The target was a DUF3168 domain-containing protein from Enterococcaceae.

Target sequence: MTFKDPYSELYEALFVTLEQTGYETYGHLPDDDASYPFVFLGEQWSKDRQTKTRTLGSTNIMIHVYDHDDKRRELNQVLADVRKIVHELHQTKNFNWLVTESSTEVIYENTTNFGTSLAHGVLDITLEFE

Starting minibinder sequence: SERRRRQFERFYRLGSRYLARQLARYLARRAASRDAGERERLDRQQDRRARNFAAYMRRLADRAFQ

Computed backbone of the complex, before any changes:
Amino acid sequence: MTFKDPYSELYEALFVTLEQTGYETYGHLPDDDASYPFVFLGEQWSKDRQTKTRTLGSTNIMIHVYDHDDKRRELNQVLADVRKIVHELHQTKNFNWLVTESSTEVIYENTTNFGTSLAHGVLDITLEFE
Amino acid sequence: SERRRRQFERFYRLGSRYLARQLARYLARRAASRDAGERERLDRQQDRRARNFAAYMRRLADRAFQ
């Protein structure tokens, strides 16, 4: 029986789905020629939980969206689309997933008009498999 | 390269602002919490954010300064 890594499987499924939706998606921060908006599928932190009969687990993933600071409606639409994708990803090839926590936040570099050039959306999402 | 150094500086600044806001929120929520389980969850979340950011900045710095 081949080992199946639920956390890597989830990461890959999210990456592919985001790209198929039409967003520029990166697993590493892009170079300075990146198009905005773009999605950065960040680091993943995972924890196994052993029960009497099987291993369960949870994972946290940070998904970042960057856009220009004067594109607030566009940024919010990208964040909404990403959130929908994550919440609708109930299954990957070998595992079932449930979102157990999520939060969304937007950071502006200078919210008081001191020359903010980018807006930074963050989705902090926790999922459990099986 | 100069492109990658500028990218490092920009992303460091953005990430640092995010972490600073999240630290302030974390401290306020932790101080208001009466549930030890909730406080432990909050502690793990904040630790994950810091570790993730440090890992990304290390990788970016390696590319920019190596």
């Amino acid at each position: 029986m081949t080992f199946k890594d639920p956390y890597s499987e989830l990461y890959e499924a999210l990456f592919v789905t985001l790209e198929q939706t039409g967003y520029e998606t990166y697993g590493h921060l892009p170079d300075d020629d990146a198009s905005y908006p773009f999605v950065f599928l960040g680091e993943q932190w995972s924890k196994d939980r052993q029960t009497k009969t099987r291993t369960l687990g949870s994972t946290n993933i940070m998904i970042h969206v960057y856009d220009h600071d004067d594109k607030r409606r566009e940024l919010n639409q990208v964040l909404a689309d990403v959130r929908k994708i994550v919440h609708e990803l109930h299954q990957t090839k070998n595992f079932n997933w449930l979102v157990t926590e999520s939060s969304t936040e937007v950071i502006y570099e200078n919210t008081t008009n001191f020359g903010t050039s980018l807006a930074h959306g963050v989705l902090d999402i926790t999922l459990e498999f099986e | 390269s100069e492109r990658r150094r500028r990218q490092f500086e920009r992303f460091y600044r953005l990430g640092s602002r995010y972490l600073a806001r999240q630290l302030a929120r974390y401290l306020a929520r932790r101080a208001a919490s009466r549930d030890a389980g909730e406080r432990e969850r909050l502690d793990r979340q904040q630790d994950r954010r810091a570790r993730n950011f440090a890992a990304y900045m290390r990788r970016l710095a390696d590319r920019a300064f190596q």

All structures and binding outcomes described here were predicted by computation, and none was measured experimentally.

## Mutant 1: Y18Q

Y18Q replaced an aromatic ring in the binder's first helix with an amide. The starting design could not be placed reliably on the target, so the partners of Y18 were unknown. The mutant ranked worse and was dropped. Its placement was also uncertain, leaving no contacts to explain the result.

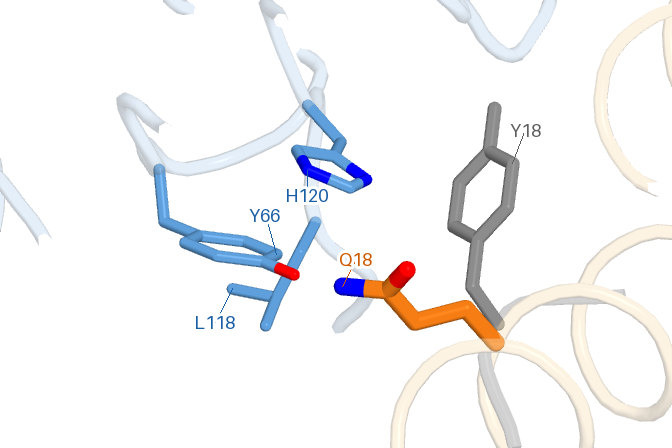
Y18Q near target Y66, L118 and H120, with the old binder laid onto the new pose (old side chain gray, new one orange, target residues blue). Each close-up shows one of several predicted models, with close polar atoms joined by dashes; the text goes by what most predictions agree on, which may be fewer bonds.

## Mutant 2: L14S

L14S put a small polar residue in place of a first-helix leucine whose contacts were likewise unknown. The mutation was predicted to be damaging and was discarded. With neither binding mode defined, the cause remained unclear.

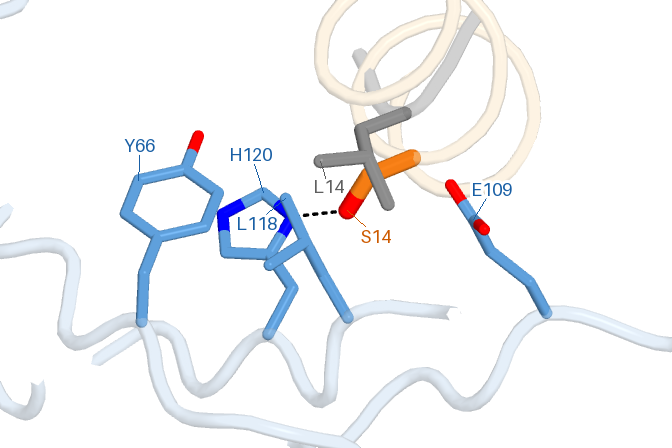
L14S beside target Y66, E109, L118 and H120.

## Mutant 3: F8Y

F8Y added a hydroxyl to a first-helix ring that had no assignable partners. The mutant ranked far better and became the parent sequence. The binder now adopted a well-defined position, with Y8 against target L29 and hydrogen-bonded to the backbone of target P30. That bond, which a phenylalanine side chain cannot make, may have helped settle the helix.

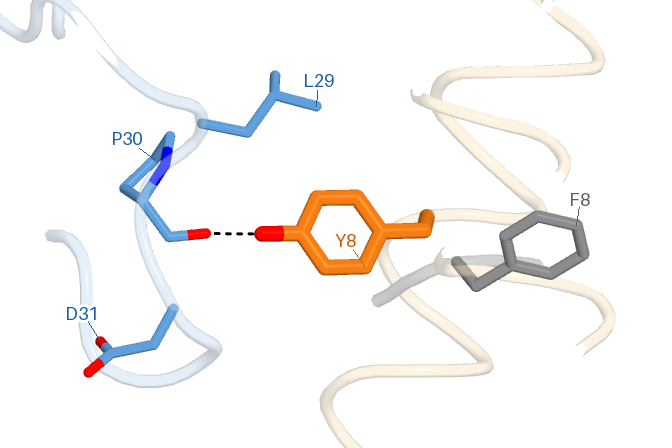
F8Y beside target L29, P30 and D31.

## Mutant 4: R63I

In the second helix, R63I replaced an arginine that lay against target L29. The mutation was predicted to stabilize the complex and was kept. I63 only grazed L29, but binder R3 gained a salt bridge to target D32, and binder N52 a hydrogen bond to the backbone of target N60. The benefit may therefore have come indirectly, through a shift in how the binder sat.

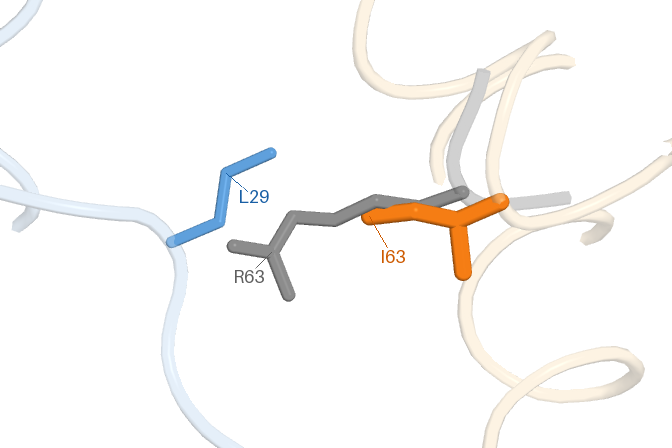
R63I beside target L29.

## Mutant 5: Y56F and R59M

Y56F and R59M made the second helix less polar. Y56 had touched target L29, F40, H64 and H120 and hydrogen-bonded to Y66, while R59 had formed a salt bridge with target E43. The pair was predicted to be advantageous, and both entered the parent sequence.

F56 retained the contacts with L29, F40 and H64, and binder M59 and F11 now met L29 as well. Binder Y8 and N52 lost their bonds to the target backbone, and R48 left target W45. Nonpolar packing around L29 plausibly outweighed these losses, although neither mutation could be credited alone.

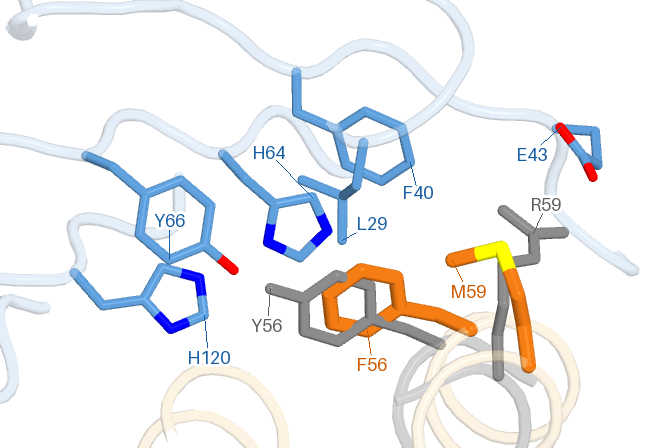
Y56F and R59M among target L29, F40, E43, H64, Y66 and H120.

## Mutant 6: R10L

R10L removed a first-helix arginine that engaged the target through a salt bridge to E109, a hydrogen bond to the T116 backbone and packing against L118. It was predicted to weaken binding and was not kept. Leucine preserved only the L118 contact. Hydrogen bonds gained from binder S1 and Y8 to target D32 and P30 apparently did not make up for the lost polar interactions.

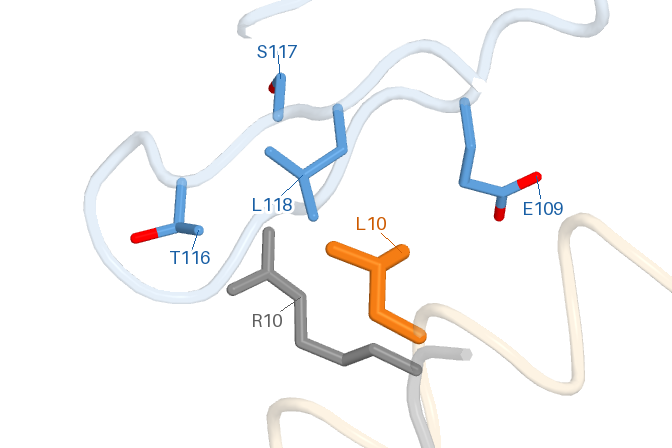
R10L beside target E109, T116, S117 and L118.

## Mutant 7: R25K

R25K shortened a first-helix side chain that formed a salt bridge with target E105. The mutation was predicted to be tolerated, without benefit, so the parent sequence stood. Lysine made the same bridge, suggesting that either positive group could serve.

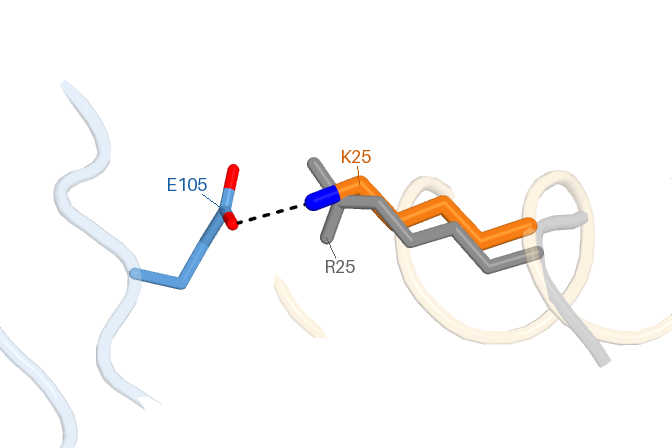
R25K beside target E105.

## Mutant 8: F11W

F11W enlarged a first-helix ring that rested against target L29 and Y66. It was predicted to be severely damaging and was rejected. The binder no longer had a dependable position, perhaps because the indole was too bulky for the space available.

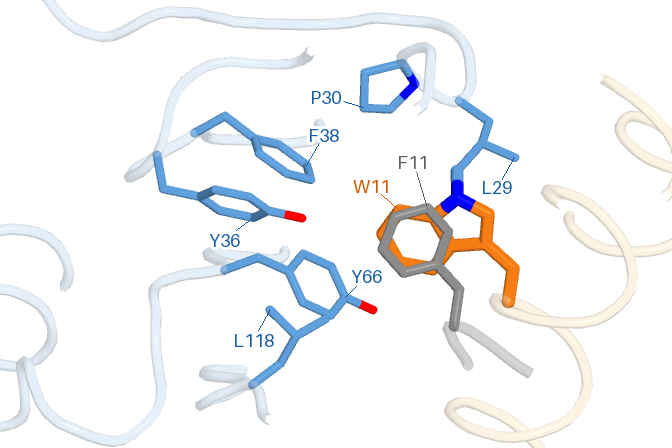
F11W among target L29, Y36, F38, Y66 and L118.

## Mutant 9: N52D

N52D put a negative charge on a second-helix residue that hydrogen-bonded to target N60 and touched M62. The mutant ranked far worse and was discarded. No reliable complex emerged. Aspartate lacks the amide's hydrogen-bond donor, and its charge was probably unwelcome on target strands already rich in acidic residues.

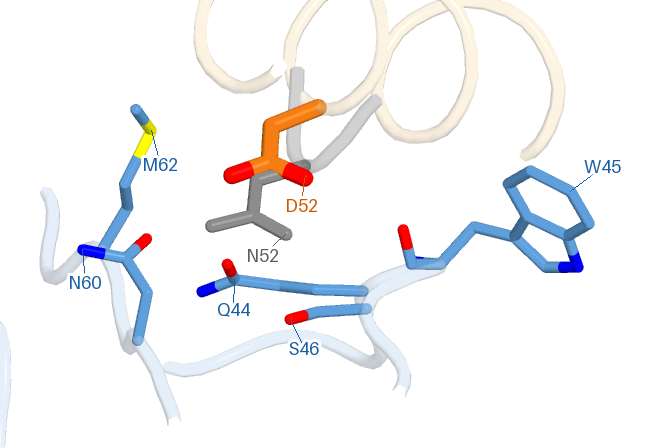
N52D laid onto the parent's pose, near target Q44, W45, N60 and M62.

## Mutant 10: L60R

L60R introduced a long, charged side chain where a second-helix leucine had only brushed target L29. It was predicted to destabilize the complex greatly and was dropped. The binding mode became uncertain. So marginal a contact could hardly explain this, and the leucine may instead have supported the packing of the binder's own helices.

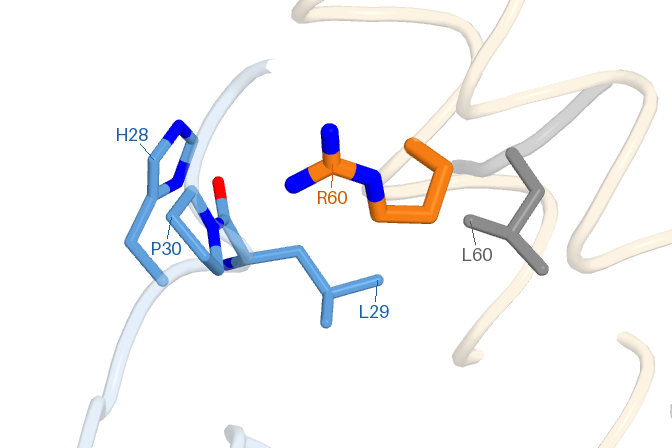
L60R laid onto the parent's pose, near target H28, L29 and P30.

## Mutant 11: R3E

Near the binder's N-terminus, R3E reversed the charge of a residue that lay against target D32 in a salt bridge. The mutation was predicted to weaken binding sharply, and R3 stayed. E3 still touched D32, so repulsion between the two carboxylates was the likely cause.

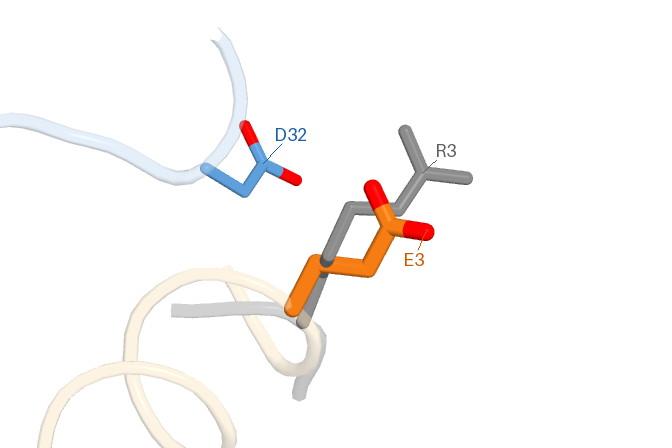
R3E beside target D32.

## Mutant 12: R3A and F11D

R3A removed the arginine paired with target D32, while F11D substituted a carboxylate for the ring touching target L29 and Y66. The mutant ranked far worse, and neither mutation was kept. It could not be positioned with confidence. Burying a charge among nonpolar residues was probably costly, but that effect could not be separated from the loss of the salt bridge.

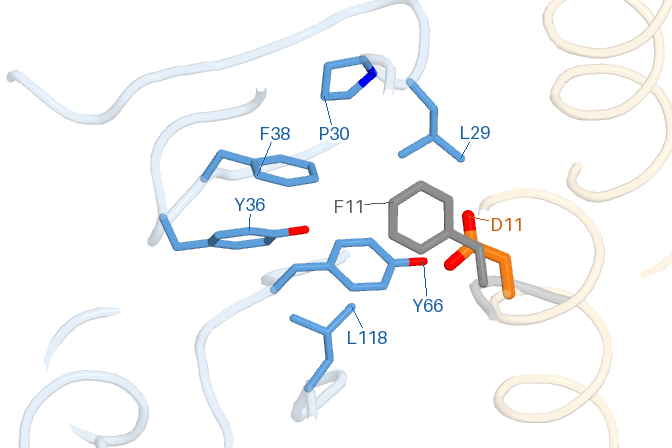
F11D laid onto the parent's pose, among target L29, F38, Y66 and L118.

## Mutant 13: R13H

R13H altered a first-helix residue with no persistent target partner. The mutant ranked about level with the parent sequence and did not replace it. Histidine found no lasting partner either, consistent with a position that contributed little to recognition.

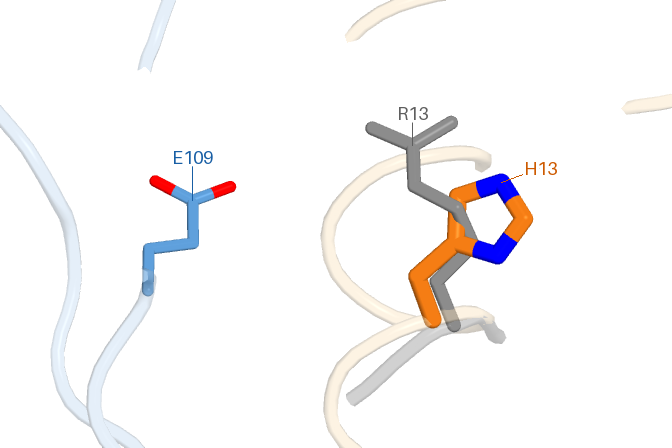
R13H with target E109.

## Mutant 14: N52Q

N52Q lengthened by one methylene the binder amide that contacted target N60 and M62. It was predicted to strengthen binding and was carried forward. Q52 kept both contacts, packed against target E43, W45 and N60, and hydrogen-bonded to the backbones of E43 and N60. Binder R48 also returned to W45. The extra reach seemed to let a neutral amide engage the target's main chain more fully.

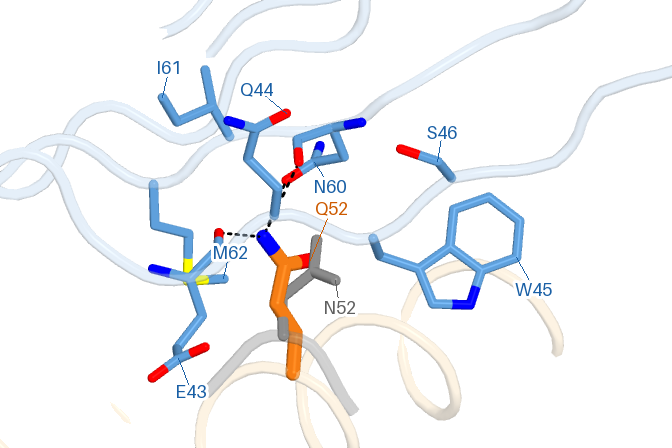
N52Q among target E43, W45, N60 and M62.

## Mutant 15: R3K

R3K conserved the charge of a binder residue that by now made only glancing contact with target D32. It was predicted to be tolerated but offered no gain and was not adopted. K3 lay against D32. Taken with R3E, this suggested that charge mattered more here than shape.

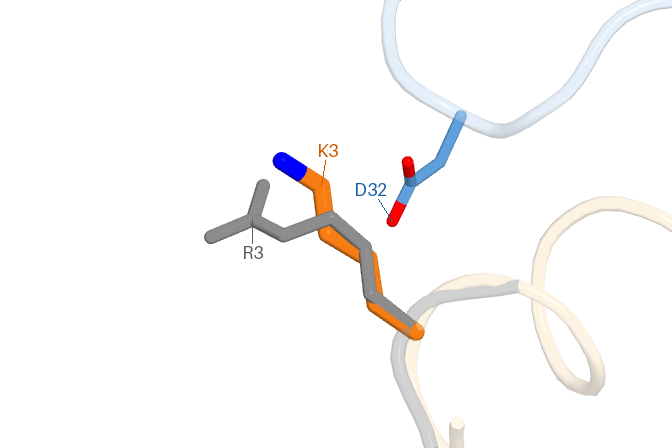
R3K beside target D32.

## Mutant 16: F11L and I63K

F11L replaced a ring that now contacted target F38, Y66 and L118, and I63K changed a residue with no consistent partner. Together they were predicted to be neutral, and the parent sequence was retained.

L11 kept F38 and Y66 but lost L118, while K63 touched target L29 and formed a salt bridge with D31. Among other shifts, binder L14 reached L118 and binder F56 left L29. Gains and losses may have cancelled, though neither mutation was tested alone.

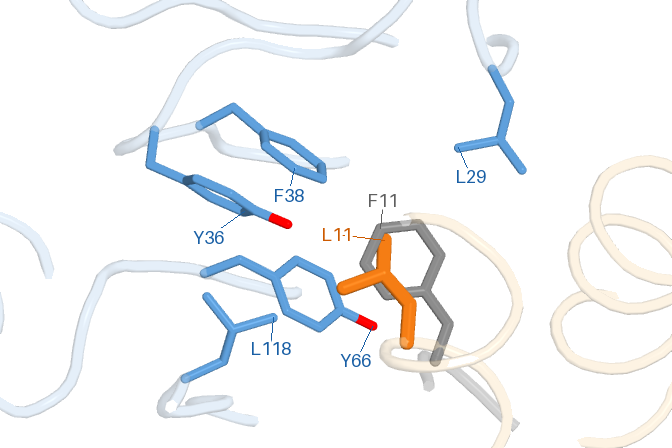
F11L among target L29, Y36, F38, Y66 and L118.

## Mutant 17: Q7F

Q7F placed an aromatic ring where a first-helix glutamine had hydrogen-bonded to target Y36. It was predicted to destabilize the complex and was set aside. F7 lay against target D31 and D32, and binder R17 gained a hydrogen bond to target N110. A nonpolar ring beside two carboxylates was probably a poor exchange for the bond to Y36.

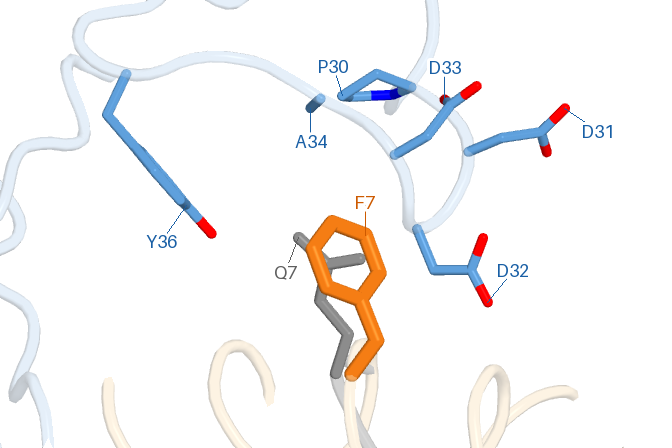
Q7F beside target D31, D32 and Y36.

## The resulting design

The best design was mutant 14, which carried F8Y, N52Q, Y56F, R59M and R63I. It ranked far better than the starting design, and its interface was predicted with confidence.

Final sequence: SERRRRQYERFYRLGSRYLARQLARYLARRAASRDAGERERLDRQQDRRARQFAAFMRMLADIAFQ

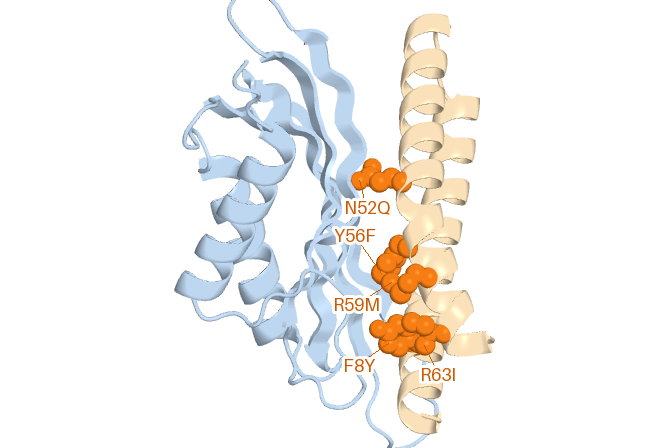
The final complex, with the target pale blue, the binder pale orange and the side chains that differ from the start as orange spheres.

## What the target wants from a binder

The predictions favored a nonpolar center, with binder Y8, F56 and M59 around target L29, binder F11 against target F38, Y66 and L118, and binder F53 against target M62 and H64. Tyrosine was much preferred to phenylalanine at position 8, although its hydrogen bond did not persist. Position 11 suited phenylalanine and accepted leucine alongside I63K. Binder L14 and Y18 extended the packing over target I107, and smaller polar replacements for them ranked worse in the starting design.

Around this center, the predictions favored neutral amides at binder positions 7 and 52, with glutamine at 52 reaching the target backbone. They also favored positive side chains facing acidic ones: arginine at 10 for target E109, and arginine or lysine at 3 and 25 for target D32 and E105. Binder R21, R48 and R49 made further modelled salt bridges but were never varied.

The changes to avoid, by these predictions, were negative charge at binder positions 3 and 52, tryptophan and probably aspartate at 11, arginine in place of L60, and nonpolar replacements that removed the hydrogen bonds of Q7 or R10.